# Designing a minibinder for a Golgi-associated plant pathogenesis-related protein 1-like target

How do you grip a surface made mostly of loops? This site, on the Golgi-associated plant pathogenesis-related protein 1-like protein from Percomorphaceae, mixes polar groups with a few greasy side chains, and a binder has to repay the cost of displacing water from any polar group it buries.

Target: MAEAGFRQEFLETHNKLRELHNASPLKYNSELNAAAQKWAEYLVTKGDLDHSKTEDGENVFFMSSSKPIKATGKEAVDSWYSEIKDYDWNNPGFQSNTGHFTQVVWKSSTELGVGVGVTTDGNTLFVVGQYRPPGNVLGSFPENVDKKSSE

The 71-residue starting binder: RREREAYAEAVGIFRRVARENPDASDDELAELAGDRARELRREGRASRLVMRGFAFFLKQKFDGLFFDPDQ

Backbone model:
Amino acid sequence: MAEAGFRQEFLETHNKLRELHNASPLKYNSELNAAAQKWAEYLVTKGDLDHSKTEDGENVFFMSSSKPIKATGKEAVDSWYSEIKDYDWNNPGFQSNTGHFTQVVWKSSTELGVGVGVTTDGNTLFVVGQYRPPGNVLGSFPENVDKKSSE
Amino acid sequence: RREREAYAEAVGIFRRVARENPDASDDELAELAGDRARELRREGRASRLVMRGFAFFLKQKFDGLFFDPDQ
Repeated sequence: MAEAGFRQEFLETHNKLRELHNASPLKYNSELNAAAQKWAEYLVTKGDLDHSKTEDGENVFFMSSSKPIKATGKEAVDSWYSEIKDYDWNNPGFQSNTGHFTQVVWKSSTELGVGVGVTTDGNTLFVVGQYRPPGNVLGSFPENVDKKSSE
Repeated sequence: RREREAYAEAVGIFRRVARENPDASDDELAELAGDRARELRREGRASRLVMRGFAFFLKQKFDGLFFDPDQ
């Protein structure tokens, strides 16, 4: 289960970025937290990223270190959001290299879940975010992914 | 058995769209194939199981792209 400080920071980072893109704040859903946590624990046993069979939206992240990780709830979200640099605002739509960013700021998503899994040595961390309603709906990108507010 | 056949049929939809659009990017193919799958469904030419297989194929191929098989 993700620690309270991690969960608070994960949600706050999402909502700060969503505000920049004119998307309403998310709130945690206990069902999504449970599902995300179950999947994060599976990813630890698998040792690699994979998507679950959920019908909810899903972002996955991992990081490794030579020492035990003291990850914050911000790191995964910033990594997902960094894909904004590759998003084609002149041709809004699905892009295989920006799907984490578009899910973070997806306007119609209202609920969030987070799961965290750590390997036994503490050197590898998996983070799973789940979103309801799902984002990245084919055909719905223009109305769900706004540019940053100019002001 | 029927699941394997439905999945093969679902992959076939995507591959046919790709053959018919040799200059399209993978991103464009996702949209074109999605449109074609829905057309086939509306015409009664794609089962619900085929549509679920297609949604799963797109999710795996395009890293979490959501296609609603019941829409």

Every structure and binding effect here is computed, not measured. Each mutant is built on and compared with the baseline, the best design so far. The first baseline is the starting binder, which has no reliably predicted binding mode.

## 1. F62W + L65A

This pair is expected to hurt. It enlarges one hydrophobic residue in the binder's C-terminal loop and trims another. Neither version docks convincingly, so contacts cannot explain the decline, and both mutations are dropped.

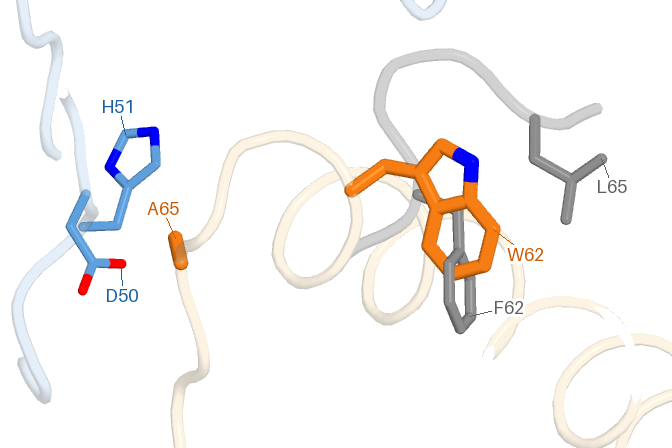
F62W + L65A near target Asp50 and His51, with the old binder laid onto the new pose; old side chains are gray, new ones orange and target residues blue. Here and below, any dashes link polar atoms that lie close in one sampled model; the text follows the consensus of the predictions, so the two can differ.

## 2. D27T

The prediction is essentially unchanged. Threonine removes a negative charge from binder helix 2, but with placement still uncertain, that says little about the position. Asp27 stays.

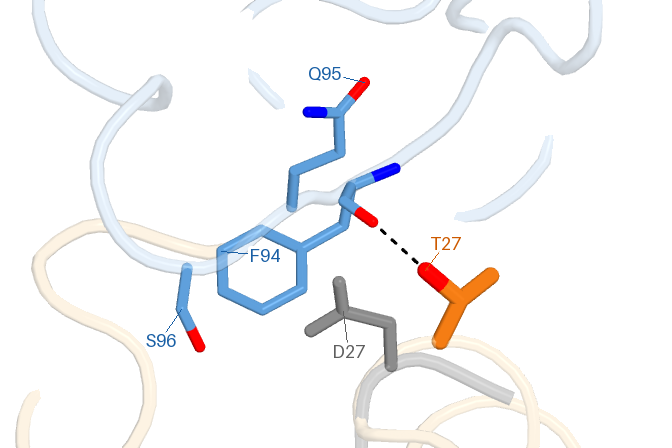
D27T with target Phe94, Gln95 and Ser96.

## 3. L58A + F67Q

Together these are expected to hurt. Both remove hydrophobic bulk, from binder helix 3 and the loop respectively. There is still no dependable complex to interpret, and neither is kept.

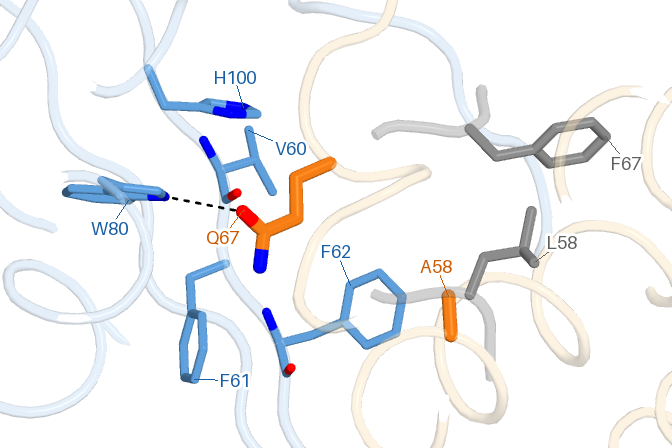
L58A + F67Q near target Val60, Phe61, Phe62, Trp80 and His100, with the old binder laid onto the new pose.

## 4. F66R

This mutation is expected to help, and becomes the baseline. A credible pose appears: binder Arg66 hydrogen-bonds to the backbone of target Asp56 and rests against Asn136 and Val137, while its main chain pairs with those of Asn136 and Leu138. That pairing needs no particular side chain, so perhaps replacing the aromatic ring lets the loop settle along this partly polar edge.

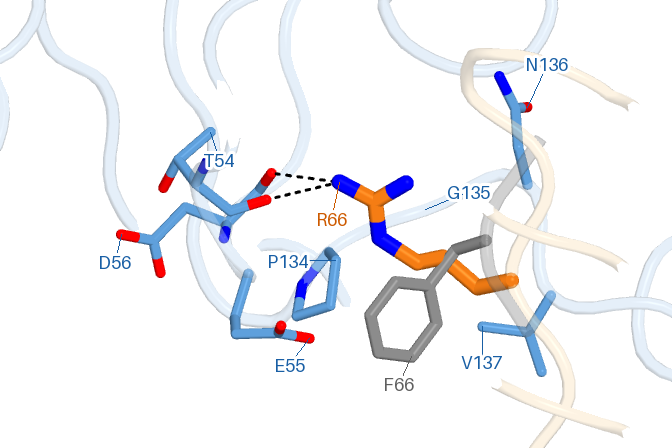
F66R with target Asp56, Asn136 and Val137.

## 5. D27E + F67Q

The combination is expected to hurt badly. In the baseline, binder Asp27 nestles against target Phe94, Gln95 and Ser96, hydrogen-bonding to the serine's side chain and backbone, while binder Phe67 leans on Leu138. The mutant has no trustworthy pose. Glutamate may overreach, or glutamine may cover the leucine poorly.

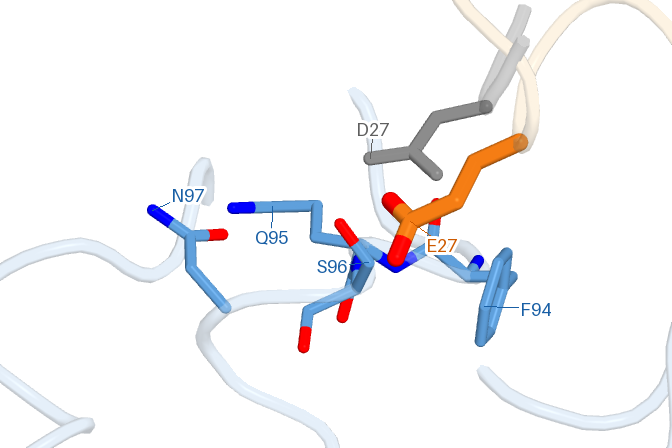
D27E near target Phe94, Gln95 and Ser96, with the mutant laid onto the earlier pose.

## 6. F67W

Tryptophan here is also expected to hurt severely. Binder Phe67's contact with target Leu138 gives way to an uncertain placement. Aromatic character alone is evidently insufficient; the larger ring may not fit.

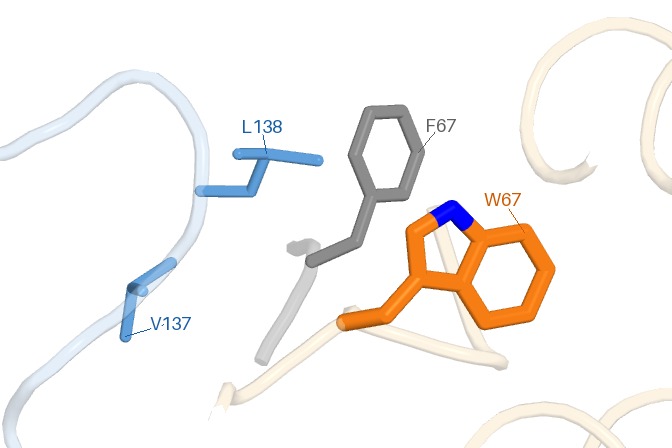
F67W with target Val137 and Leu138.

## 7. A30F + K59Y

A large loss is predicted. Binder Ala30 only grazes target Phe94 and Leu138, while Lys59 forms a salt bridge with Glu55 and a hydrogen bond to Thr54's backbone. With both replaced, the pose is no longer reliable. Crowding at position 30 is plausible, but cannot be separated from losing the lysine.

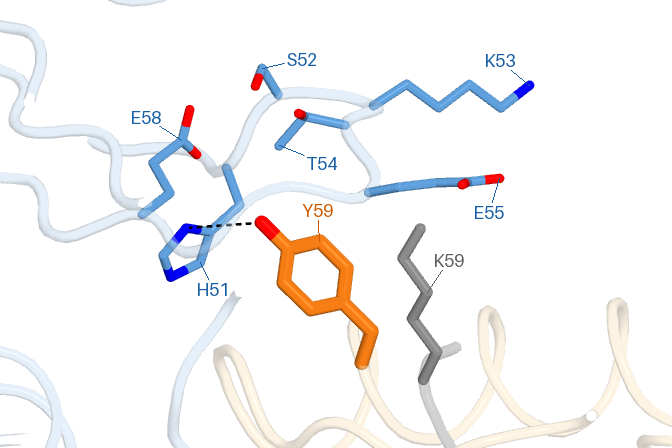
K59Y near target Lys53, Thr54 and Glu55.

## 8. R66K + F67M

Conservative as they look, these mutations are expected to hurt greatly. The convincing pose disappears, including binder Arg66's bond to target Asp56 and Phe67's contact with Leu138. Keeping a positive charge and a hydrophobe is not enough, though either swap could be responsible.

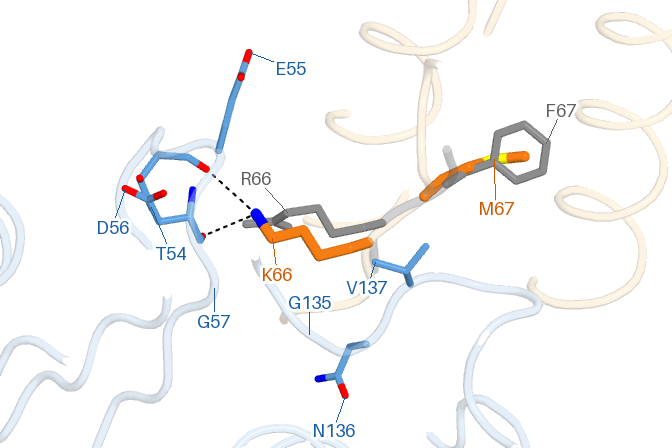
R66K + F67M near target Asp56, Asn136 and Val137.

## 9. D63P + R66T

This pair is expected to help and is carried forward. Binder Pro63 sits against target His51, as aspartate did. Thr66 gives up arginine's bond to Asp56 but retains the Val137 contact and the main-chain pairing with Asn136 and Leu138. Binder Gly64 gains a backbone hydrogen bond to Asn136, while Lys59 loses its bond to Thr54.

Proline restricts the backbone and threonine favors extended conformations, so either might prepare the loop for pairing.

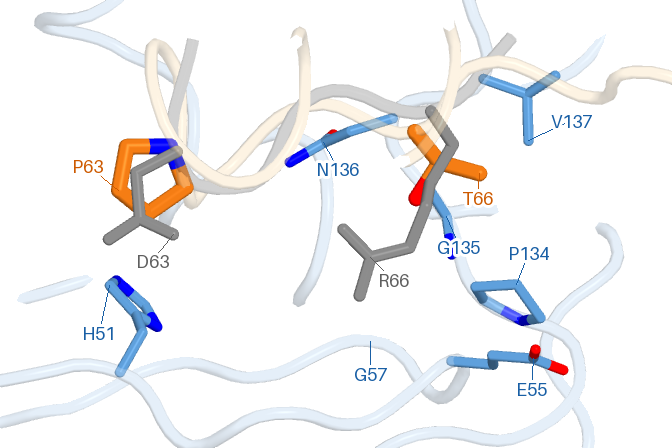
D63P + R66T with target His51, Asn136 and Val137.

## 10. D27M

Methionine is expected to hurt considerably. It still touches target Phe94, but cannot reproduce aspartate's hydrogen bonds to Ser96. Binder Glu31 also lets go of Phe94 and Leu138, and Pro63 of His51. This suggests that Asp27 helps position the whole binder once it is docked.

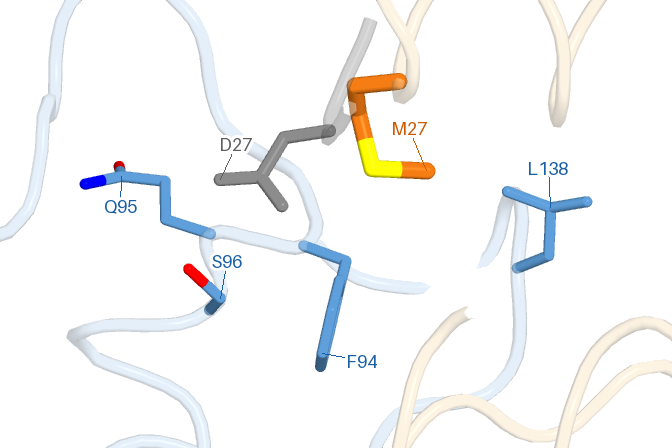
D27M with target Phe94, Gln95, Ser96 and Leu138.

## 11. L65V

The shorter side chain is expected to hurt. Binder Val65 touches target Phe94 and Leu138 just as leucine does, but binder Phe62 loses contact with Phe94. Leucine's reach probably holds this hydrophobic cluster together better, and it stays.

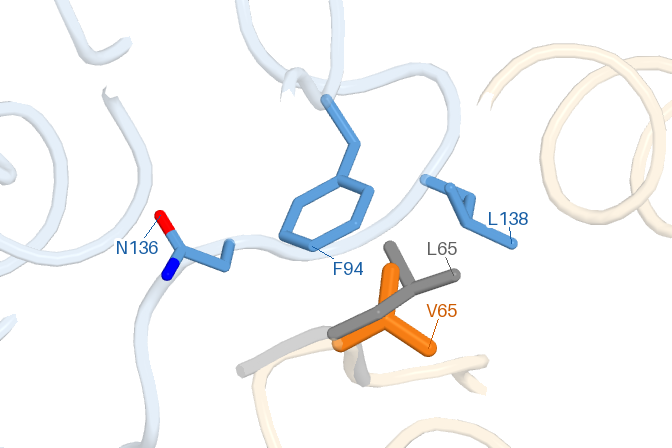
L65V with target Phe94, Asn136 and Leu138.

## 12. G64L

This mutation is expected to help substantially, giving a new baseline. Glycine offers only its backbone hydrogen bond to target Asn136. Leucine preserves that bond and adds packing against Phe94, Gly99 and His100. The likely explanation is that it fills vacant space without disturbing the loop.

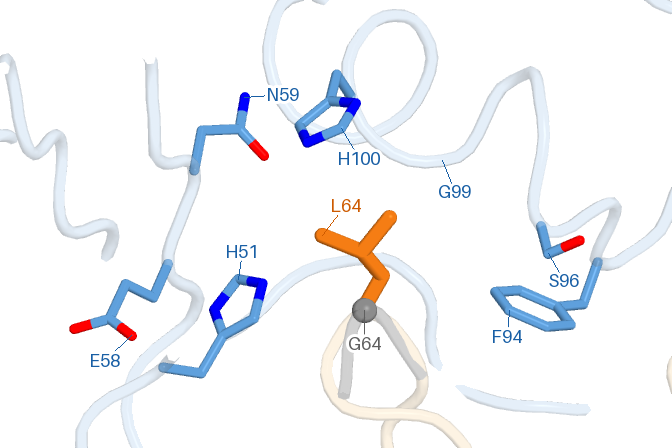
G64L with target Phe94, Gly99 and His100.

## 13. P63D + T66Q

These two are expected to hurt sharply. Binder Asp63 still meets target His51, and Gln66 keeps the main-chain pairing while touching Pro134, Asn136 and Val137. However, the hydrogen bond that Thr66 makes to Gly135's backbone in this baseline is gone, and binder Leu64 leaves Phe94. Such modest changes hardly explain so large a drop; a more flexible loop may contribute.

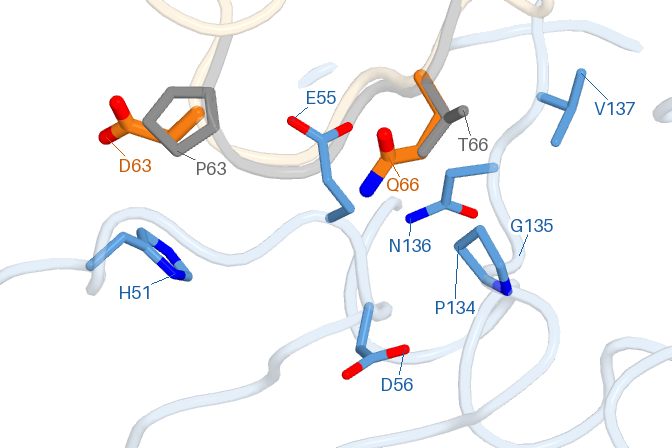
P63D + T66Q with target His51, Pro134, Gly135, Asn136 and Val137.

## 14. E31V + Q71M

The pair is expected to help, and both join the baseline. In binder helix 2, Val31 keeps glutamate's contact with target Leu138 but not its hydrogen bond to Phe94's backbone. At the binder's C-terminus, Met71 trades glutamine's bond to Ser140 for glancing contacts with Val137, Leu138 and Ser140. Binder Thr66 now reaches Pro134, while Leu64 loses Phe94.

Nonpolar groups beside Leu138 may be cheaper to bury, but neither mutation can be credited alone.

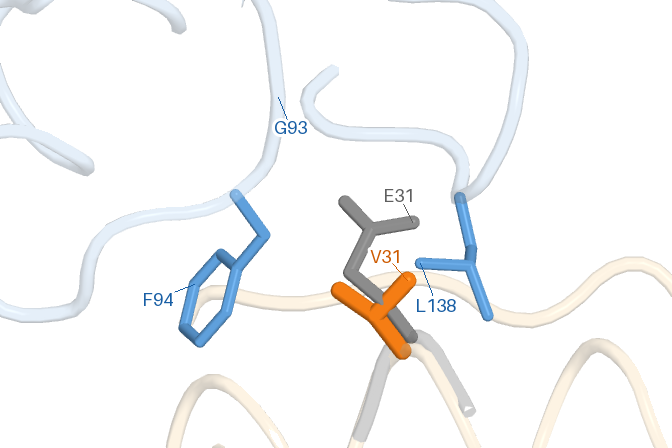
E31V with target Gly93, Phe94 and Leu138.

## 15. K59E

Reversing this charge is expected to make little difference. Binder Lys59 now only brushes target Thr54, and glutamate makes no lasting contact, which suggests a peripheral position. Binder Val31 also slips off Leu138 without an evident penalty. The baseline stands.

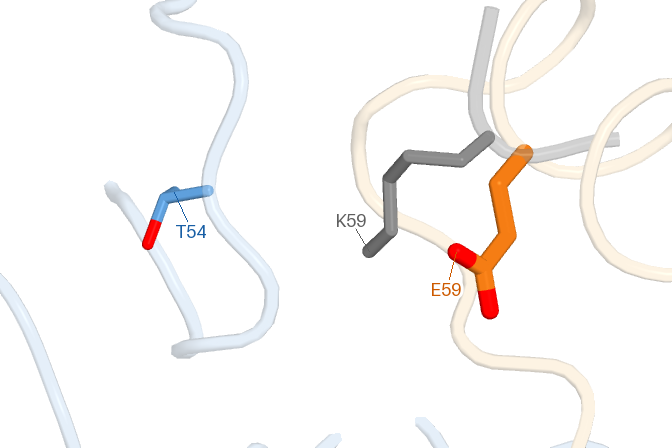
K59E with target Thr54.

## 16. P63D + T66P

This combination is expected to hurt heavily, and is discarded. Binder Pro66 barely reaches target Leu138, losing the main-chain pairing and the bond to Gly135. Proline lacks a backbone NH, making it a likely cause, although position 63 changes too.

The binder shifts. Its Asp63 hydrogen-bonds to target Asn136, Ala30 and Val31 meet Phe94, and Arg38 lies against Leu138. These gains apparently cannot compensate, with Leu64 also leaving Gly99 and His100, and Asp27 leaving Gln95.

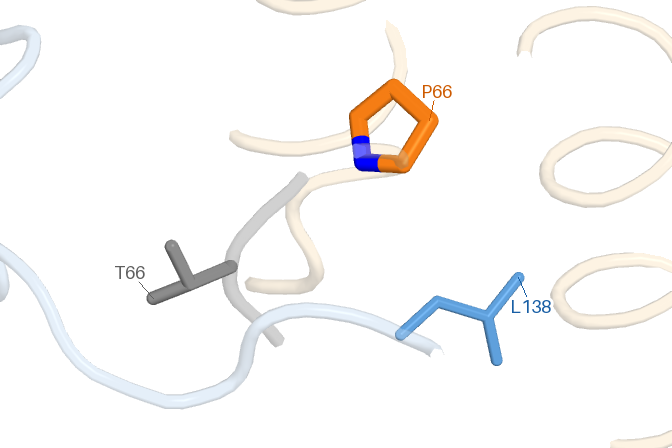
T66P near target Leu138, with the old binder laid onto the new pose.

## The resulting design

The best design is mutant 14, which carries E31V + D63P + G64L + F66T + Q71M. It is predicted to bind far better than the starting binder, with a confidently modelled interface.

Its sequence: RREREAYAEAVGIFRRVARENPDASDDELAVLAGDRARELRREGRASRLVMRGFAFFLKQKFPLLTFDPDM

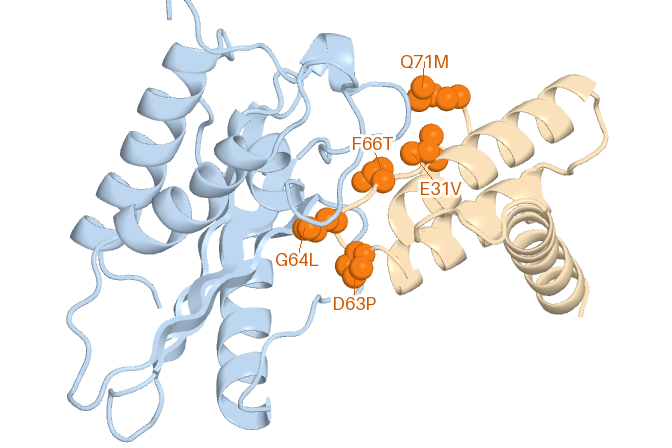
The final complex, with the target pale blue, the binder pale orange and side chains that differ from the start as orange spheres.

## What this target wants

The predictions favor a binder loop that hydrogen-bonds through its backbone to target Asn136 and Leu138, flanked by well-fitted hydrophobes. At binder position 66, that means an available NH, with threonine also bonding to Gly135. The best designs combine it with Pro63 against His51.

Binder Leu64 supplies the clearest isolated gain in packing, against target Gly99 and His100. Phe62 and Leu65 cover Phe94, while Leu65, Phe67 and Val31 surround Leu138. From helix 2, Asp27 provides a short polar anchor at Ser96, and Arg38 bonds to Leu138's backbone. Charge at position 59 appears unimportant in the final pose.

The models argue against methionine at binder position 27, valine at 65 and tryptophan at 67. Proline at 66 and a large ring at 30 are also suspect, though each appears only alongside another mutation. Hydrophobic bulk is favored where there is room for it and the anchoring hydrogen bonds survive.